# Reshaping a nanobody interface on the Rubisco small subunit

The surface covered by this nanobody (VHH) lay mostly along one helix of its target, the small subunit of ribulose bisphosphate carboxylase from Cyanophyceae. The helix presented small alanines and a leucine among glutamates and glutamines, and the footprint extended onto the preceding loop and toward the N-terminus. All structures and outcomes described here were computed predictions, not laboratory measurements.

Target sequence: MSTEAVAQVRQHLRLGHRVGLEYADPRRFKAGSWQSGPTLAATQEAEVLAQIEQFLAQHSGDYVRLLGIDPRAKLRQFEQVIQTPG

Starting nanobody: QVQLVESGGGLVQPGGSLRLSCAASGFTFKIQVAAWFRQAPGKEREGVSWLAIRPGYTTYVDSVKDRFTISRHNANNTVYLQMNMLKPEDTAIYYCAAVHFRPRGDQLIPSYYWGQGTQVTVSS

Co-folded model of the target and the binder:
Amino acid sequence: MSTEAVAQVRQHLRLGHRVGLEYADPRRFKAGSWQSGPTLAATQEAEVLAQIEQFLAQHSGDYVRLLGIDPRAKLRQFEQVIQTPG
Amino acid sequence: QVQLVESGGGLVQPGGSLRLSCAASGFTFKIQVAAWFRQAPGKEREGVSWLAIRPGYTTYVDSVKDRFTISRHNANNTVYLQMNMLKPEDTAIYYCAAVHFRPRGDQLIPSYYWGQGTQVTVSS
Repeated sequence: MSTEAVAQVRQHLRLGHRVGLEYADPRRFKAGSWQSGPTLAATQEAEVLAQIEQFLAQHSGDYVRLLGIDPRAKLRQFEQVIQTPG
Repeated sequence: QVQLVESGGGLVQPGGSLRLSCAASGFTFKIQVAAWFRQAPGKEREGVSWLAIRPGYTTYVDSVKDRFTISRHNANNTVYLQMNMLKPEDTAIYYCAAVHFRPRGDQLIPSYYWGQGTQVTVSS
């Protein structure tokens, strides 16, 4: 995972946001269709980063995007693609 | 027969150093995060340091940053906490923890496995 993505995770956790994940195979990605992955319950940076890395490995054939979610407003504050299929 | 065994605790003068070790055995799943916690007399157990085993991210509570270093050596089954510039406030029982994440609904929930602890006393 890139240094930029790690910095984004850190920033969102500092703001009290929840981290979530979505994924799409290439066909779904071209159609703009994302499937829901988990919302990460952990708030400790290292635990969140470990979960993201495991998810990326499990979805190596997919696009994966990172979500930062404000739990009070239930709104996406941030979306960033962090993995493209190899 | 999951087991975490801490060692390396002891009595040390202020400004001194100690290296704690944590040996893990009996786990049938991949440990994803190793951590050190501590509990001082009359206080709640608090986190000290975390290591995301892949890809090696580390995090520290502010009070120990730049003094303590969490690491894992080539064996991959032993985690260390190097403690430098020790202060009387660092006196505590230090616990090794292993973290595994389990799905629950649409969330991933951390599960903690604990060692028995090793005493660190910083006193003149």

Residues are numbered sequentially along each chain, not by an antibody scheme. At the start, the binder's V33, W50, A52, P55, Y57 and F101 rested along the helix, while its Q32, Y57 and Y112 hydrogen-bonded to target Q54, E53 and E47, respectively. The backbone of CDR3 paired with the target loop at T39 and A41. Each trial applied one or more swaps to the incumbent, the best design so far, and was judged against it.

## CDR3 along the target loop

Trial 1, Q107V, was predicted to be beneficial. The binder's glutamine had only grazed target R18, T39 and A41, whereas valine settled against T39 and A41. Binder P110 also gained packing against target A41 and A42. A short, branched side chain favors an extended backbone, which may have suited this stretch of CDR3. The variant became the incumbent.

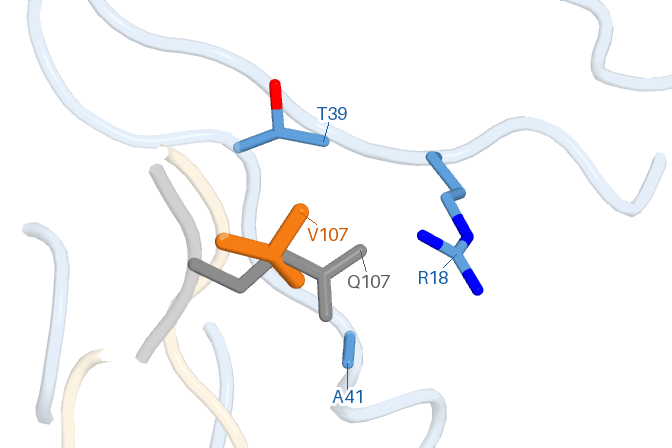
Q107V beside target R18, T39 and A41, with the old side chain in gray, the new one in orange and target residues in blue. The close-ups each come from a single predicted structure, whose polar contacts are dashed; the description keeps to bonds found in a majority of the models.

In trial 2, I109K ranked worse and was dropped. Both side chains merely brushed target A41, but the neighboring binder P110 lost its packing on that alanine. The isoleucine may have helped shape the loop in a way that flexible lysine could not.

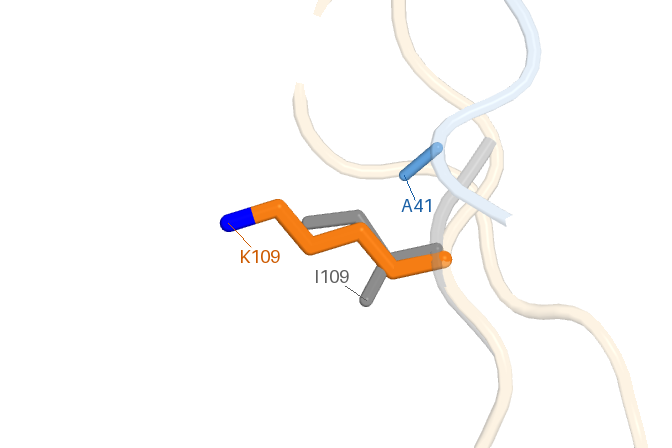
I109K next to target A41.

## The face of the helix

Trial 3 combined V33I+A52V+F101L, one swap in each CDR, and was predicted to bind better. Binder V33 had leaned on target E47, and isoleucine reached A46 and A50 as well. Binder V52 kept the alanine's partners, target A46 and A50, while L101 lay against target A50 and Q51 where phenylalanine had met E47 and Q51.

The pose shifted: binder Y57 gained a hydrogen bond to the backbone of target M1, and binder T59 one to target E45. In exchange, binder D106 lost its backbone bond to target T39, and V107 lost its packing on the target loop. Alanines leave room on a helix surface that aliphatic side chains can plausibly fill, although no single swap could be credited. All three were carried forward.

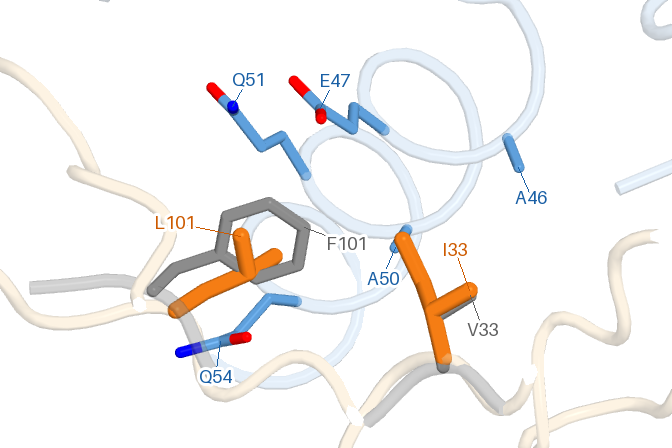
F101L and V33I with target A46, E47, A50, Q51 and Q54, the old binder laid onto the new pose.

## The rim of the site

Q32N, in trial 4, was predicted to be neutral. By now this CDR1 glutamine only skimmed target A50 and Q54, and the shorter asparagine formed a hydrogen bond to Q54. Exposed hydrogen bonds compete with water, which may be why this one brought no gain. The incumbent kept Q32.

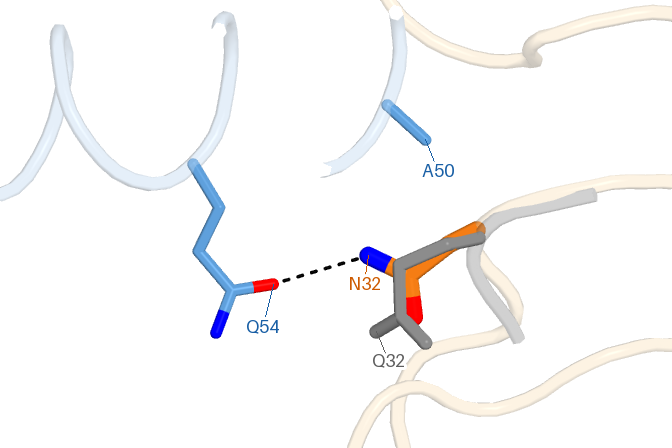
Q32N near target A50 and Q54.

Trial 5 made the CDR2 swap Y57F, which was predicted to be deleterious. Tyrosine had rested on target V6, L49 and E53 while hydrogen-bonding to E53 and the M1 backbone. Phenylalanine lay against target M1, V6 and L49 but made neither bond. The hydroxyl therefore seemed valuable in this pose, tying the ring to polar groups beside a hydrophobic patch, and Y57 stayed.

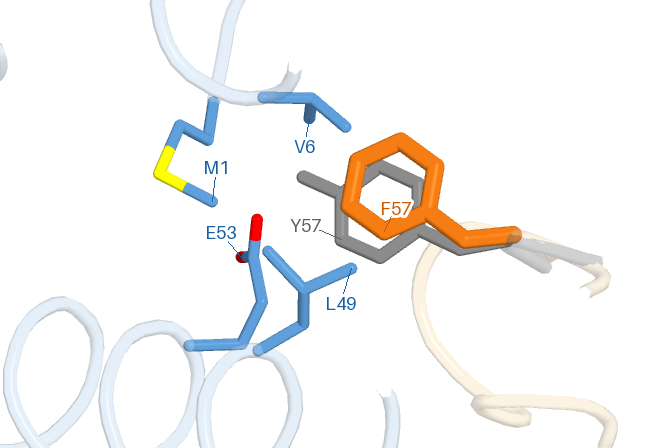
Y57F among target M1, V6, L49 and E53.

With R54A, trial 6 ranked about the same as the incumbent. Arginine and alanine alike had only marginal contact with target E53, so this CDR2 arginine apparently contributed little despite the opposite charge nearby. The swap was not kept.

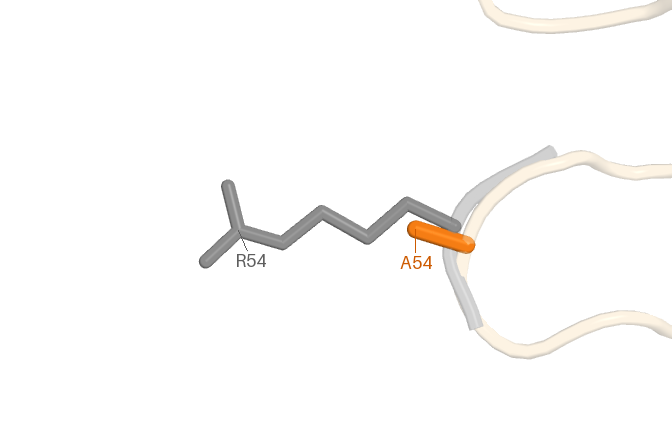
R54A, with no target residue close enough to be drawn.

Trial 7, Y112Q, was predicted to bind worse. The CDR3 tyrosine had hydrogen-bonded to target E47, whereas glutamine found no lasting partner. Glutamine can also donate a hydrogen bond, but it probably lacked the reach and rigidity of the ring. Y112 was retained.

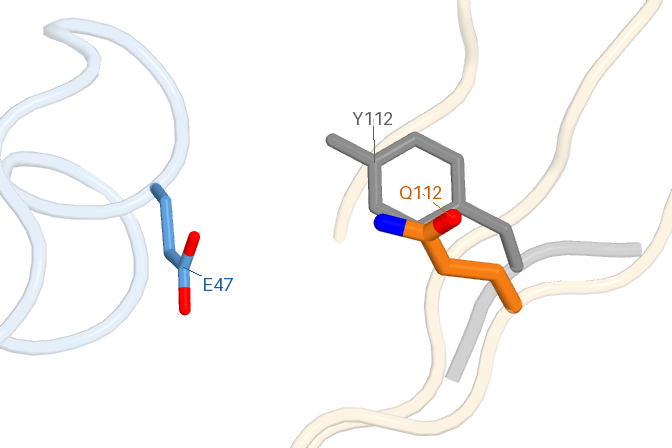
Y112Q and target E47.

D106G left the ranking essentially unchanged in trial 8. With or without its side chain, this CDR3 position only brushed target P38, suggesting that the carboxylate did little for the interface. The incumbent stood.

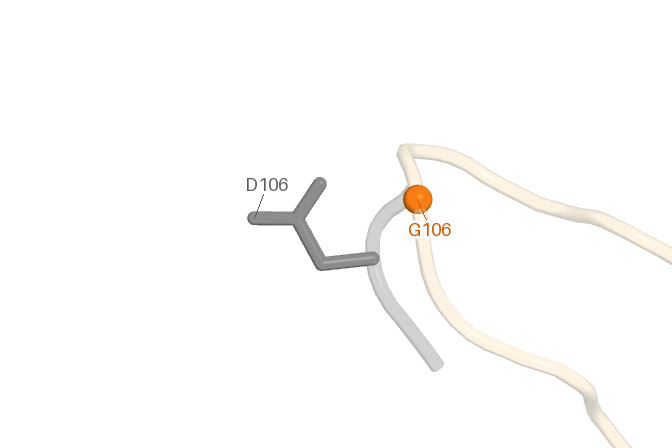
D106G, with no target residue near enough to appear.

## CDR2 against the helix

In trial 9, V52I ranked worse. Binder V52 sat on target A46 and A50, and isoleucine kept both while adding L49. The contacts alone did not explain the loss, though the extra carbon may have crowded an already snug spot. Valine remained.

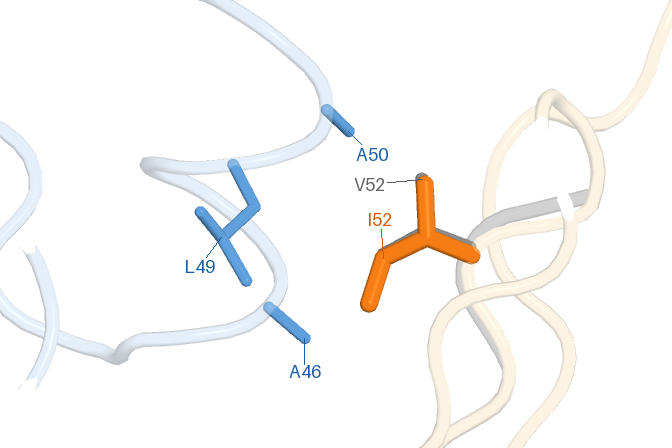
V52I against target A46, L49 and A50.

T59R, the swap in trial 10, was predicted to be deleterious. The binder's threonine had nestled against target E45 and hydrogen-bonded to it. Arginine appeared in a different pose, lying across target A46, L49 and A50 and forming a salt bridge with E53. That new charge pair apparently did not make up for the arrangement it replaced, and T59 was kept.

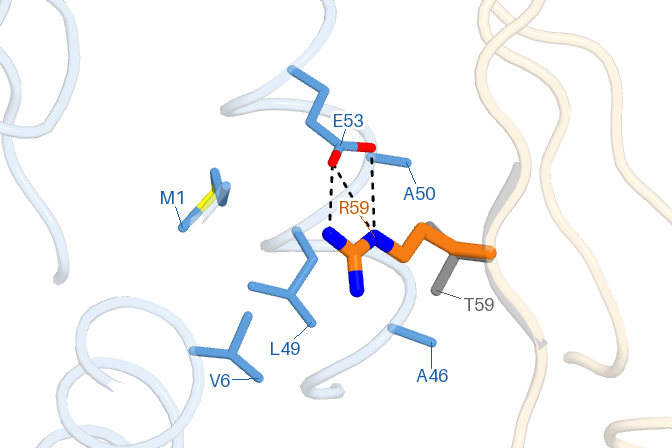
T59R with target M1, V6, A46, L49, A50 and E53, the old binder laid onto the new pose.

## The glutamates of the helix

Trial 11 introduced P110K in CDR3 and ranked better. Proline had by then been at the very edge of contact with target E47, whereas lysine lay along that glutamate and formed a salt bridge with it. Elsewhere, binder Q32 and P103 gained packing on target Q54, and binder D106 gained a hydrogen bond to the backbone of target T39, while binder L101 lost its packing on target A50 and Q51. The likeliest source of the gain was a complementary charge placed within the existing pose. This design became the incumbent.

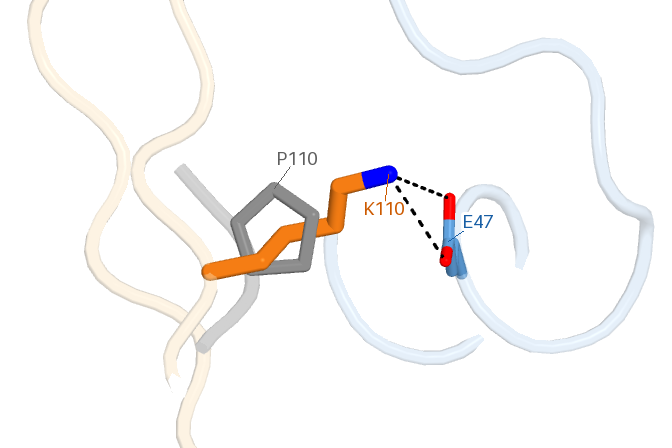
P110K beside target E47.

Trial 12 tested Y57F on this new background, and it was again predicted to bind worse. This time phenylalanine preserved all of the tyrosine's packing, on target M1, V6, L49 and E53, and lost only the hydrogen bonds to M1 and E53. That pointed more clearly to the hydroxyl, and the tyrosine stayed.

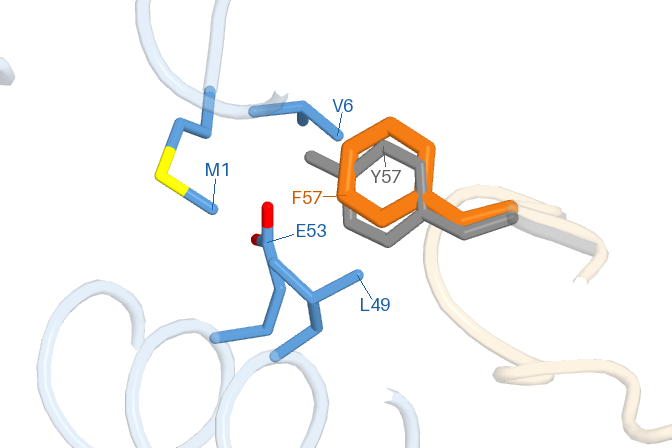
Y57F surrounded by target M1, V6, L49 and E53.

## The alanine patch and its surroundings

In trial 13, I33L+V52L+T58I ranked far worse. Binder I33 had covered target A46, E47 and A50, but leucine scarcely reached A46 and E47. At binder position 52, the packing moved from target A46 and A50 to L49 and A50. The backbone hydrogen bond from binder T58 to target R10 gave way to a glancing contact.

Target Q54 also lost the packing of binder Q32 and a hydrogen bond from the backbone of binder L101, although binder D62 gained a salt bridge with target R14. Leucine branches farther from the backbone than isoleucine or valine and may have fitted the alanines poorly, but the effects of the three swaps could not be separated. None was kept.

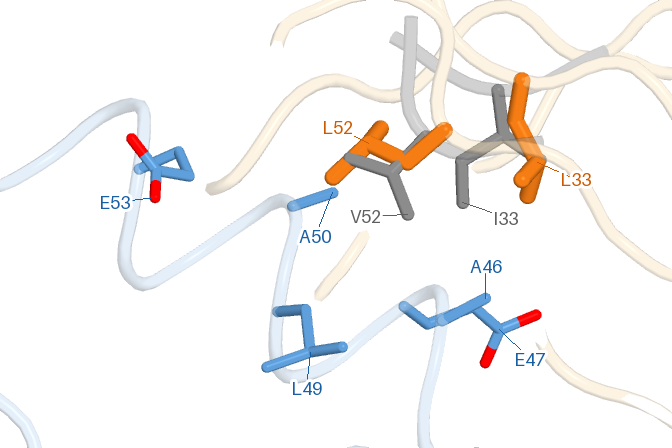
V52L and I33L with target A46, E47, L49, A50 and E53.

Trial 14, P103E, was predicted to be neutral. The CDR3 proline had rested on target Q51 and Q54, while the glutamate, in a different pose, lay against target R10 and formed a salt bridge with it. A similar rank thus concealed a different arrangement, which made this a poor test of the proline's local role. The incumbent was unchanged.

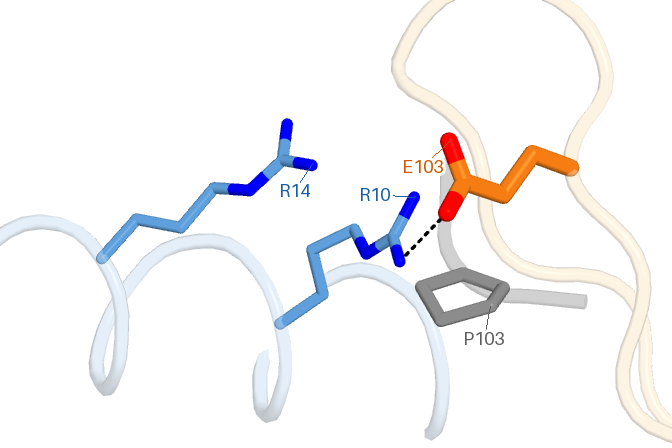
P103E with target R10 and R14, the old binder laid onto the new pose.

Trial 15 joined Q32N+Y57F+P103E and ranked about level with the incumbent. The pose again differed, with binder E103 leaving target Q51 and Q54 to pair with R10. Binder position 32 traded its packing on target Q54 for a faint contact with A46, and F57 lay on target E47 and Q51, away from the tyrosine's site. The missing hydroxyl may have mattered less once the ring sat elsewhere. The combination was not adopted.

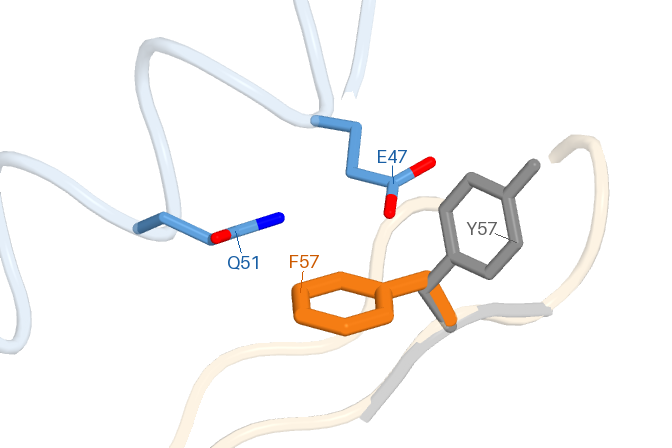
Y57F with target E47 and Q51, the old binder laid onto the new pose.

I33R, in trial 16, was predicted to be strongly deleterious. The CDR1 isoleucine had spanned target A46, E47 and A50, but the arginine variant could not be placed reliably on the target, so its contacts were unknown. A long, charged side chain was presumably hard to accommodate over the alanines, even with target E47 close by. I33 was retained.

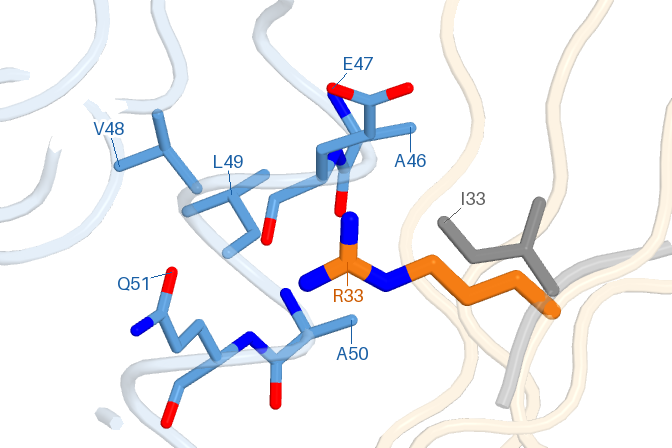
I33R with target A46 through Q51, the variant laid onto the earlier design's pose.

## The interface as a whole

The best design was the incumbent from trial 11, carrying V33I+A52V+F101L+Q107V+P110K. It ranked far better than the starting nanobody, and its interface was predicted with moderate confidence.

Final nanobody: QVQLVESGGGLVQPGGSLRLSCAASGFTFKIQIAAWFRQAPGKEREGVSWLVIRPGYTTYVDSVKDRFTISRHNANNTVYLQMNMLKPEDTAIYYCAAVHLRPRGDVLIKSYYWGQGTQVTVSS

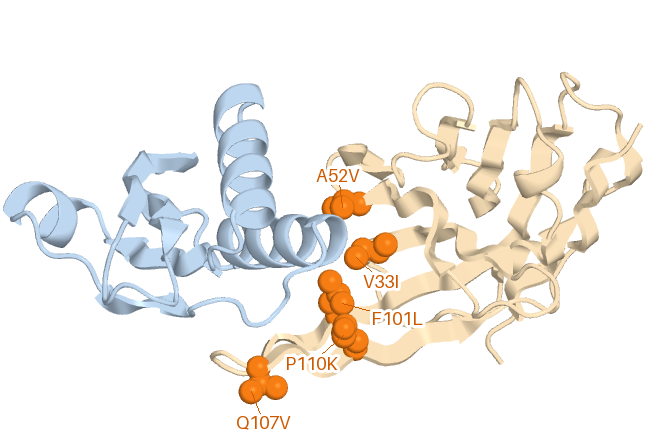
The whole final complex, with the target in pale blue, the binder in pale orange and side chains that differ from the start as orange spheres.

The predictions favored a binder that covered target A46 and A50 with compact, beta-branched side chains, isoleucine at position 33 and valine at 52, beside W50. Around this core they favored well-placed polar groups: binder Y57 bonding to target E53 and the M1 backbone, binder T59 to target E45, and binder K110 and Y112 to target E47. Valine at binder position 107 helped when introduced, though its packing did not persist, while single swaps at 32, 54 and 106 made little difference.

The predictions disfavored arginine at binder positions 33 or 59, extra bulk at 52, lysine at 109, glutamine at 112 and, in this pose, removal of the Y57 hydroxyl. A new salt bridge was no guarantee of a better rank. Added charge was favored where it met a target glutamate and left the fit over the alanines intact.